Biochemist: The target is an HhH-GPD domain-containing protein from a viral metagenome. The site is a largely helical, acidic surface near the start of its sequence, and the binder is an antibody Fv.

Target: MTDTIICISKDYINADDLVGLQEYFADLQESEFSSEPSWDYIFQKVYLHACLKKRATTAEWLIETVFPKLGAIQQIALRQIFSYGKHLLNHTNI

Starting Fv: VH: QVQLQQPGTELVNPGASLKMSCKTSGYTFRGSLMHWVKQTPGQGLEWIGAIRLSRGDTSYSQKFKGKATLTTDTSSSTAYMQLSSLTSEDSAVYYCARHDPTLFIYWGQGTSVTVSS VL: QIVLTQSPSSLAVSVGEKVTLSCKSSQSLLDDDDSSRMLAWYQQKSGRSPKLLLHWTSIRNSGVPDRFTGSGSGTDFTLTISSVKAEDLAVYYCQQVSVHRMTFGGGTKLEIK

Folding the sequences together gives this model.
């Protein structure tokens, strides 16, 4: 389930569809899982992908809305990705 | 359970327009789109377009721009496809389809359209 | 846009034979980090809606017999039926799975001699 959520989230990001991604995460919040997805890994992969694709508004929404829902230990472990994410957003890819 | 209900058969005259329905029942995923697919007898599946049920924004295959128009009525959980200026080449089975959060696809049973001369 | 090309377009085999169906993508289905995109295989019998066989290239849907196996990555994908049964008479489609678009291969018609 973790990999499926990442794949679908990347699909929305590739299409620059923040509205669709927001609705998808709302649906996931209401869903029941047989095994709990790895939400910290999902956040890491999805956020960095948004930064790679230059989706600044989506990346900001992920930090402001999705990141705070992670556990405190997970938030501490993940804070270093924000400087890398900002680098990806600002770096010109050829 | 998610179910997609389509009318079974439509007989139409050349040059007419046809509006067909696809009614969803069961759990509705907000990020999900309703897709429409054409299948000519004995031939492959062709993607026509998609509509976001929550907002009504659409996308179309280039082949079907000007032929197909997708609309939605969120109050009734129904999506519509209108085909314009019908010819015999529009005779086909038309499916509506949508996915759950895991991209499993729920298919309608299909509407068989026959454009008679 | 991604184009999926299936081969052969049709074939006829005897019960018990092994068959391999090909699906080739015009673009790599690997993402920027080399993870695979979702590719699915469908079986469609005459007069019925398509039925999911495999998702994630190789993961069988519930109730699908283990004689159906999938493999591949990048641009080249295969569906293998290890020992064909009479009930396997159908058209088989590959599909690149996406939220915003459904892309299908042209299909392979499997006939039983």
């Amino acid at each position: 389930m973790t990999d499926t959520i990442i794949c679908i989230s990347k699909d929305y990001i590739n299409a620059d569809d923040l509205v669709g991604l927001q609705e998808y995460f709302a649906d996931l919040q209401e869903s029941e899982f047989s095994s709990e997805p790895s939400w910290d890994y999902i956040f890491q992969k999805v956020y960095l992908h948004a930064c790679l694709k230059k989706r600044a508004t989506t990346a900001e929404w992920l930090i402001e809305t999705v990141f705070p829902k992670l556990g405190a230990i997970q938030q501490i472990a993940l804070r270093q990705i924000f400087s890398y994410g900002k680098h990806l957003l600002n770096h010109t890819n050829i | 359970q998610v179910q997609l209900q389509q009318p079974g058969t439509e007989l139409v005259n050349p040059g007419a327009s046809l509006k067909m329905s696809c009614k969803t029942s069961g759990y509705t995923f907000r990020g999900s789109l309703m897709h429409w697919v054409k299948q000519t007898p004995g031939q492959g599946l062709e993607w026509i377009g998609a509509i976001r049920l929550s907002r009504g924004d659409t996308s179309y295959s280039q082949k079907f721009k000007g032929k197909a128009t997708l609309t939605t009525d969120t109050s009734s959980s129904t999506a519509y496809m209108q085909l314009s200026s019908l010819t015999s080449e529009d005779s086909a089975v038309y499916y509506c389809a949508r996915h759950d959060p895991t991209l499993f696809i729920y298919w309608g049973q299909g509407t068989s359209v026959t454009v008679s001369s | 846009q991604i184009v999926l090309t299936q081969s052969p377009s049709s074939l006829a085999v005897s019960v018990g034979e092994k068959v391999t169906l090909s699906c080739k993508s015009s673009q790599s289905l690997l993402d920027d980090d080399d993870s695979s995109r979702m590719l699915a295989w469908y079986q469609q019998k005459s007069g019925r809606s398509p039925k999911l066989l495999l998702h994630w290239t190789s993961i069988r849907n519930s109730g699908v017999p283990d004689r159906f196996t999938g493999s591949g990555s990048g641009t080249d994908f295969t569906l293998t039926i290890s020992s064909v049964k009479a009930e396997d008479l159908a058209v088989y489609y590959c599909q690149q799975v996406s939220v915003h678009r459904m892309t299908f291969g042209g299909g392979t018609k499997l006939e039983i001699k």

Structural biologist: Every structure and effect here is computed, with no lab measurement. Numbering is sequential along each chain, and residues without a chain label are the target's.

Biochemist: Heavy-chain Leu53 has no stable contact, and light-chain Ser98 hydrogen-bonds to Asp11. How would L53P/S98Y change engagement?

Structural biologist: It strengthens predicted engagement, making this mutant the current lead. The tyrosine rests against Asp11, while the proline makes no lasting contact. The contacts don't explain the gain.

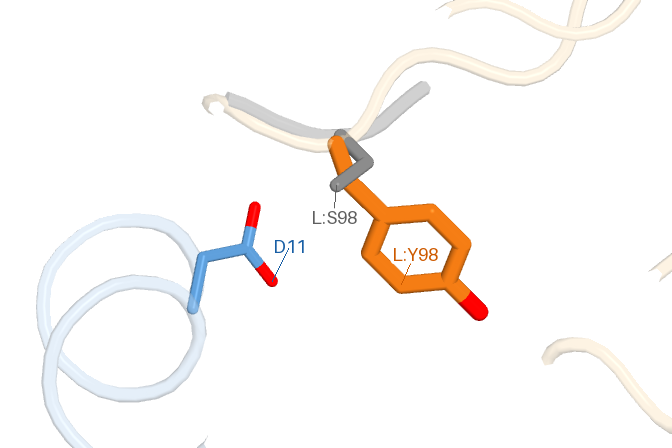
Light-chain S98Y beside Asp11, with the old side chain gray, the new one orange and target residues blue. Throughout, dashed lines are the polar contacts of just the one model drawn; the discussion ignores those that don't recur across predictions.

Biochemist: Heavy-chain Arg30 forms salt bridges with Asp27 and Glu30, and heavy-chain Arg55 touches Val19. Is binding impaired by R30P/R55K?

Structural biologist: Yes, severely, in the prediction. Lysine still touches Val19, but both salt bridges go, and the backbone bond from heavy-chain Gly31 shifts from Asp27 to Glu23. Losing positive charge beside these acids probably hurts.

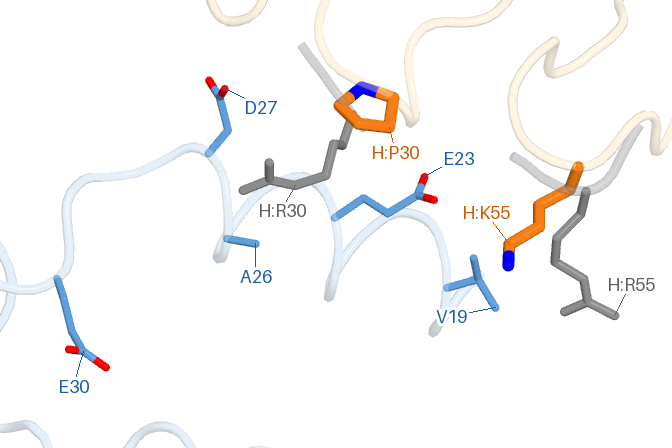
Heavy-chain R30P/R55K with Val19, Glu23, Asp27 and Glu30.

Biochemist: The backbone of heavy-chain Gly31 bonds to Tyr12 and Asp27, and light-chain Tyr98 lies against Asp11. What does G31T/Y98W do to complex formation?

Structural biologist: It is predicted to be strongly disfavoured. Threonine adds contacts around Glu23 and Tyr24 but loses the Tyr12 bond, and tryptophan only grazes Asp11. Either position may resist extra bulk.

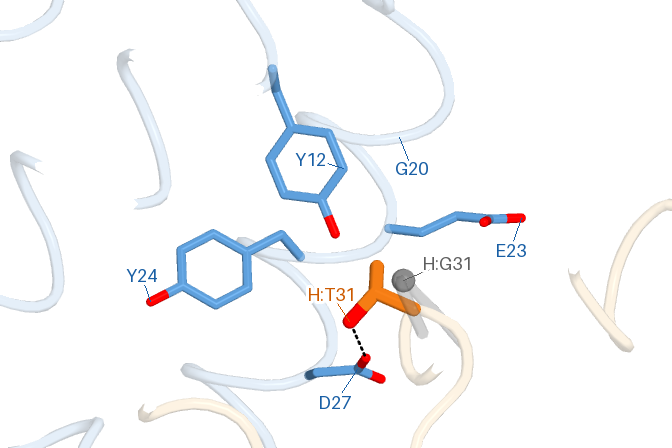
Heavy-chain G31T with Tyr12, Glu23, Tyr24 and Asp27.

Biochemist: Heavy-chain Ser54 hydrogen-bonds to Glu23, and light-chain Tyr98 meets Asp11. Characterise the effect of S54Y/Y98K.

Structural biologist: Very unfavourable: predicted binding suffers badly. The Glu23 bond disappears, lysine hardly reaches Asp11, and heavy-chain Arg30 loses its Glu30 bridge. Tyrosine may be too long to place its hydroxyl where serine does.

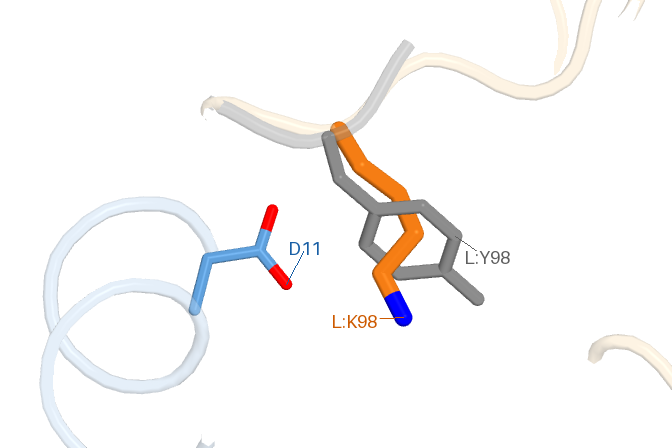
Light-chain Y98K beside Asp11.

Biochemist: Heavy-chain Phe29 touches Asp27, and heavy-chain Pro101, in CDR-H3, bonds to Tyr24 through its backbone. How would F29Y/P101L alter engagement?

Structural biologist: Modelled engagement strengthens, and this becomes the current lead. Tyrosine keeps the Asp27 contact. Leucine retains the backbone bond and nestles against Tyr24, Asp27 and Leu28. That added packing is a plausible cause, though neither mutation appears alone.

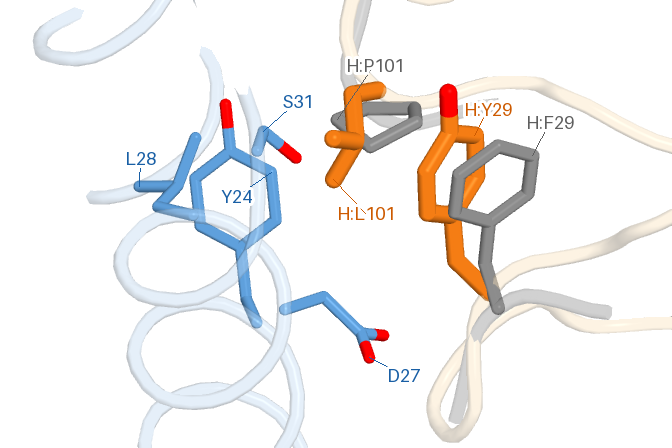
Heavy-chain F29Y/P101L with Tyr24, Asp27, Leu28 and Ser31.

Biochemist: Heavy-chain Ser32 has no consistent partner, and heavy-chain Leu103 sits against Ile8. Does S32G/L103Y impair binding?

Structural biologist: Not at all; predicted binding is enhanced, and both join the current lead. Glycine just brushes Tyr12 and Glu23. Tyrosine covers Cys7 and Ile8 and hydrogen-bonds to Asp11 and the Cys7 backbone, so its ring and hydroxyl seem suited to this partly polar patch. Either mutation could contribute.

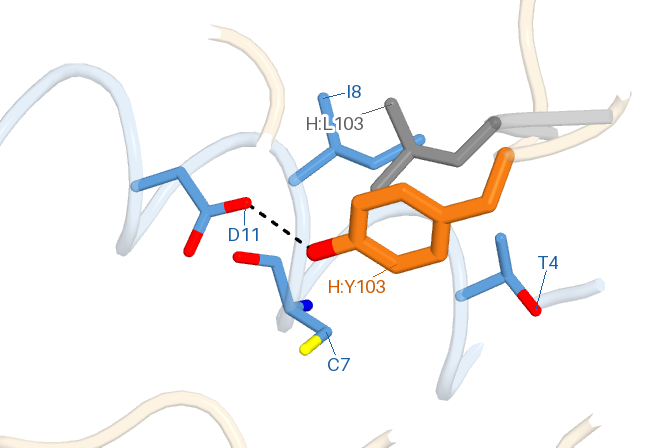
Heavy-chain L103Y with Thr4, Cys7, Ile8 and Asp11.

Biochemist: Heavy-chain Arg52 pairs with Asp17 and touches Val19, while light-chain Asp34 has no stable contact. Predict the outcome of R52L/D34K.

Structural biologist: Complex formation is expected to be heavily disfavoured. Leucine merely skims Glu23, and lysine finds no partner. The missing Asp17 salt bridge is the likeliest cost.

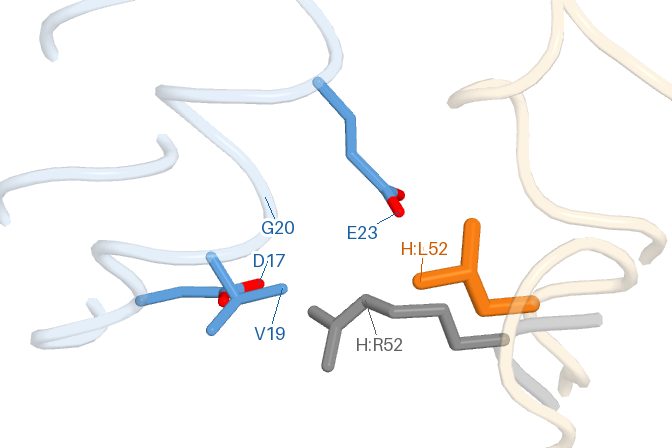
Heavy-chain R52L with Asp17, Val19, Gly20 and Glu23.

Biochemist: How would you characterise heavy-chain Y29M/R52D, replacing the ring against Asp27 and that same arginine at Asp17?

Structural biologist: Highly unfavourable for computed binding. No reliable pose emerges, so I can't describe contacts, but an aspartate facing Asp17 would probably be repelled.

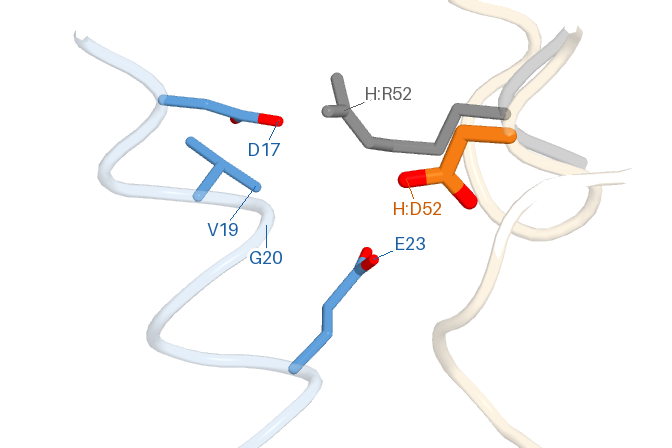
Heavy-chain R52D with Asp17, Val19, Gly20 and Glu23.

Biochemist: Heavy-chain Gly32 brushes Tyr12 and Glu23, and light-chain Tyr98 rests on Asp11. How would reverting both, G32S/Y98S, change engagement?

Structural biologist: It weakens predicted engagement. The heavy-chain serine has no lasting contact, and the light-chain serine scarcely meets Asp11. Glycine's compactness or tyrosine's packing could be what is missed.

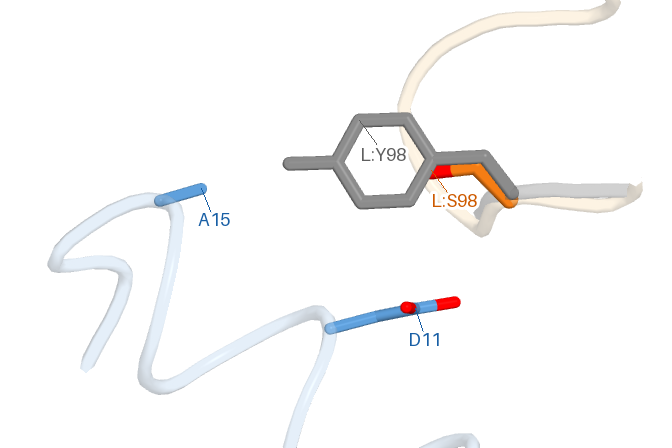
Light-chain Y98S with Asp11 and Ala15.

Biochemist: Heavy-chain Leu101 contacts Tyr24, Asp27 and Leu28, while light-chain Asp34 has no target partner. Is binding impaired by L101F/D34Y?

Structural biologist: Yes, the prediction has it impaired. Phenylalanine reaches Met1 and Ser31 but leaves Asp27, and tyrosine meets Ile6 and Cys7. Heavy-chain Thr102 loses Thr4, so the bulkier phenylalanine may nudge CDR-H3 aside.

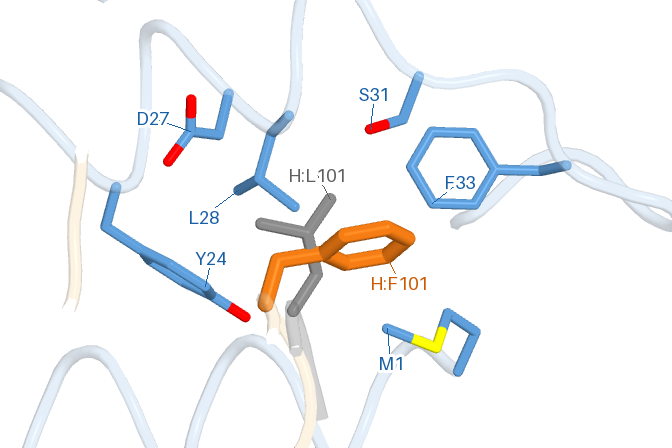
Heavy-chain L101F with Met1, Tyr24, Asp27, Leu28 and Ser31.

Biochemist: Heavy-chain G31R/L101F replaces the glycine bonded to Asp27 and the leucine against Tyr24, Asp27 and Leu28. What is predicted for complex formation?

Structural biologist: It is predicted to be disfavoured. Arginine bridges to Asp27 and Glu30, yet heavy-chain positions 29, 30 and 101 lose their Asp27 contacts. The new bridges may not repay that disruption, and phenylalanine is again a suspect.

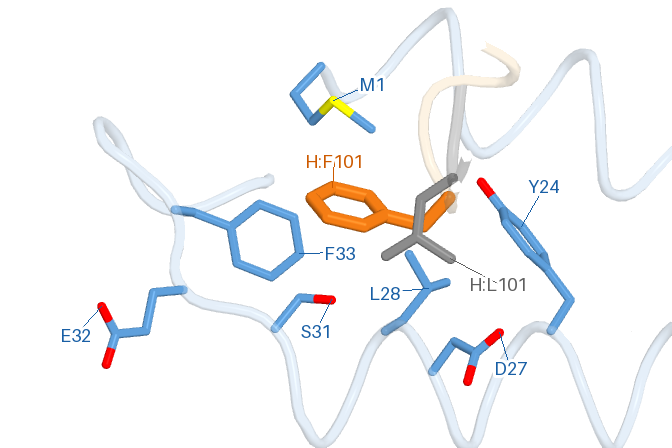
Heavy-chain L101F with Met1, Tyr24, Leu28, Ser31 and Phe33.

Biochemist: Heavy-chain Ser54 bonds to Glu23. Light-chain His100 touches Tyr12 and Ala15 and bonds to Asp17. Characterise S54R/H100Y.

Structural biologist: Unfavourable: modelled binding suffers. Tyrosine reproduces histidine's contacts, whereas arginine only grazes Glu23 despite its complementary charge. That suggests the serine's hydrogen bond matters.

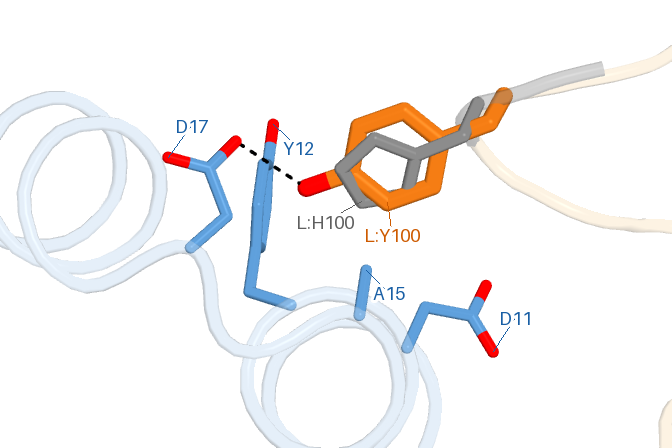
Light-chain H100Y with Asp11, Tyr12, Ala15 and Asp17.

Biochemist: Heavy-chain Arg52 holds Asp17 and Val19, and heavy-chain Ser54 holds Glu23. How would R52K/S54Y affect engagement?

Structural biologist: Predicted engagement weakens sharply. Lysine keeps the salt bridge but not Val19, and tyrosine loses Glu23. Since S54Y also features in an earlier steep drop, I can't say whether lysine alone would be tolerated.

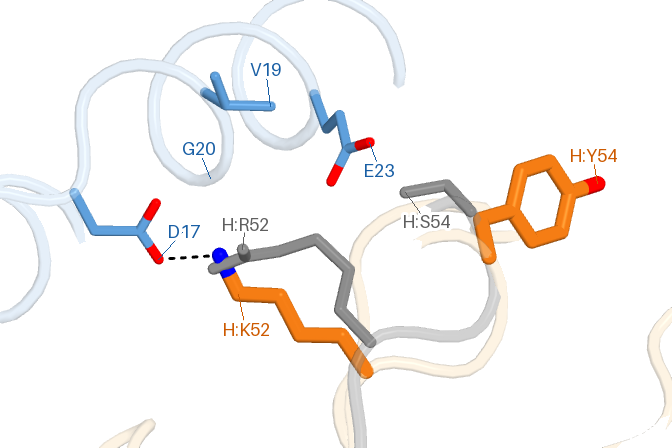
Heavy-chain R52K/S54Y with Asp17, Val19, Gly20 and Glu23.

Biochemist: Heavy-chain Tyr29 touches Asp27, and heavy-chain Tyr103 bonds to Cys7 and Asp11. Does Y29L/Y103F impair binding?

Structural biologist: Yes, computed binding is impaired. Leucine still meets Asp27, but phenylalanine keeps only Ile8. Both hydrogen bonds vanish with the hydroxyl, which probably explains the decline.

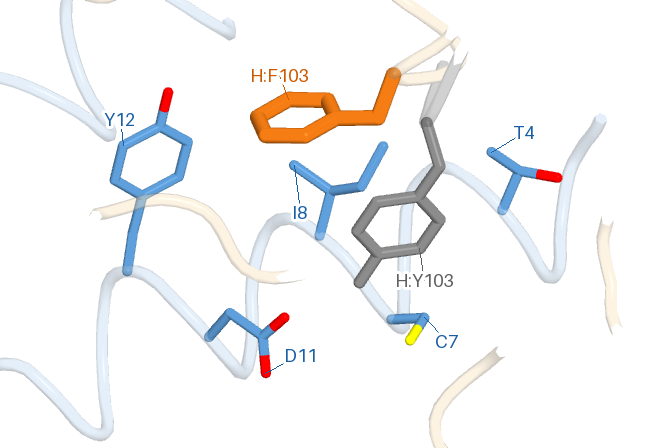
Heavy-chain Y103F with Cys7, Ile8 and Asp11.

Biochemist: Light-chain D34Y/Y98S replaces an unpartnered aspartate and the ring on Asp11. What do you expect for complex formation?

Structural biologist: It is predicted to be essentially unaffected, so the current lead stays. Tyrosine skims Cys7 and Lys10, and serine skims Asp11. Unless the two mutations offset each other, light-chain Tyr98 seems dispensable, implicating heavy-chain G32S in the earlier double reversion.

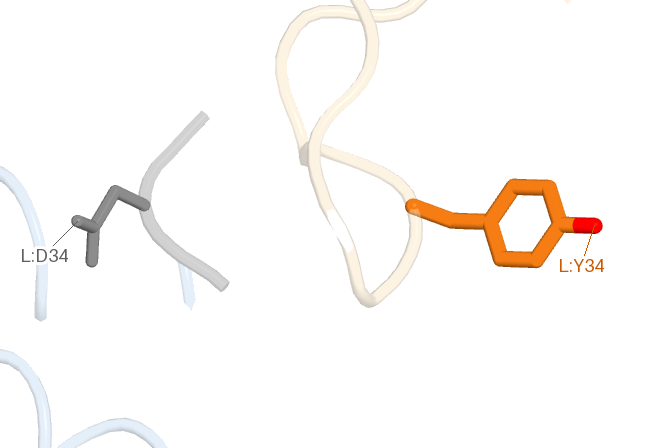
Light-chain D34Y, with the old binder laid onto the new pose and no target residue close enough to draw.

Biochemist: Heavy-chain Arg30 now bonds to Asp27 through its backbone, and heavy-chain Arg52 engages Asp17 and Val19. Characterise R30T/R52N.

Structural biologist: Very unfavourable: predicted binding falls steeply, with no trustworthy pose to inspect. Removing two positive charges opposite an acidic surface is a plausible cause.

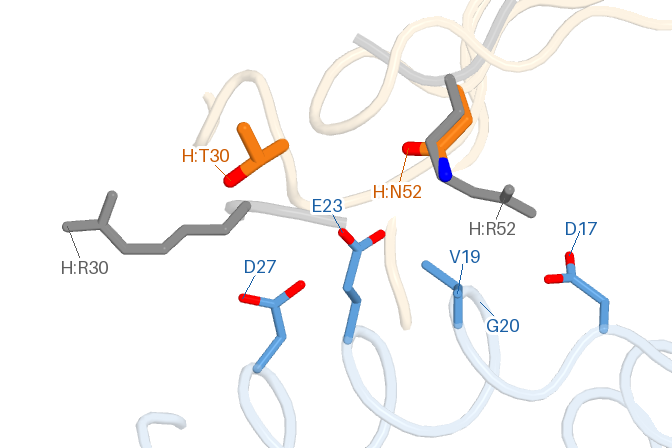
Heavy-chain R30T/R52N laid onto the earlier design's pose, with Asp17, Val19, Glu23 and Asp27.

Biochemist: Which design is best overall?

Structural biologist: The current lead, carrying heavy-chain F29Y/S32G/L53P/P101L/L103Y and light-chain S98Y. Its predicted binding is far better than the starting Fv's, and its interface is modelled with confidence.

Final Fv: VH: QVQLQQPGTELVNPGASLKMSCKTSGYTYRGGLMHWVKQTPGQGLEWIGAIRPSRGDTSYSQKFKGKATLTTDTSSSTAYMQLSSLTSEDSAVYYCARHDLTYFIYWGQGTSVTVSS VL: QIVLTQSPSSLAVSVGEKVTLSCKSSQSLLDDDDSSRMLAWYQQKSGRSPKLLLHWTSIRNSGVPDRFTGSGSGTDFTLTISSVKAEDLAVYYCQQVYVHRMTFGGGTKLEIK

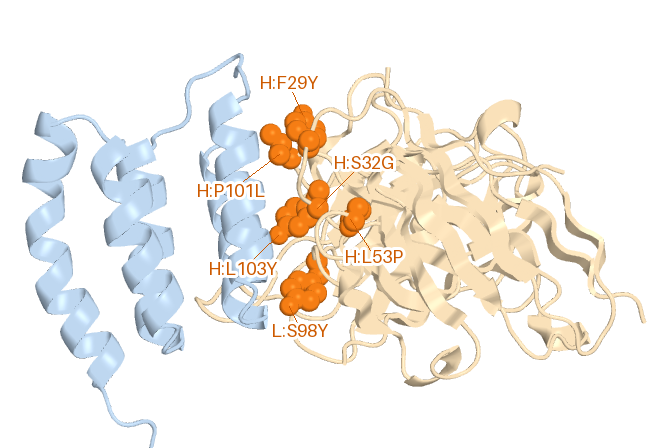
The final complex, with the target pale blue, the binder pale orange and side chains that differ from the start as orange spheres.

Biochemist: So what does this target want from a binder?

Structural biologist: Mutations come in pairs here, so single-position preferences are inferences. On the heavy chain, the predictions favour arginine at 52 for Asp17 and Val19, a small hydrogen-bonding serine at 54 for Glu23, leucine at 101 against Tyr24 and Leu28, and tyrosine at 103 for Cys7, Ile8 and Asp11. Near Asp27, they favour heavy-chain Arg30 followed by two glycines.

Light-chain Asp33 pairs with Lys10, light-chain Trp56 covers Thr4 and Cys7, and light-chain positions 98 to 100 line the patch around Asp11, Tyr12 and Asp17. Tyrosine or serine may both serve at light-chain position 98.

The predictions argue against removing the heavy-chain arginines at 30 and 52, enlarging heavy-chain positions 31 or 54, or putting phenylalanine at heavy-chain 101 or 103. Extra contacts seem to help little when they displace existing ones.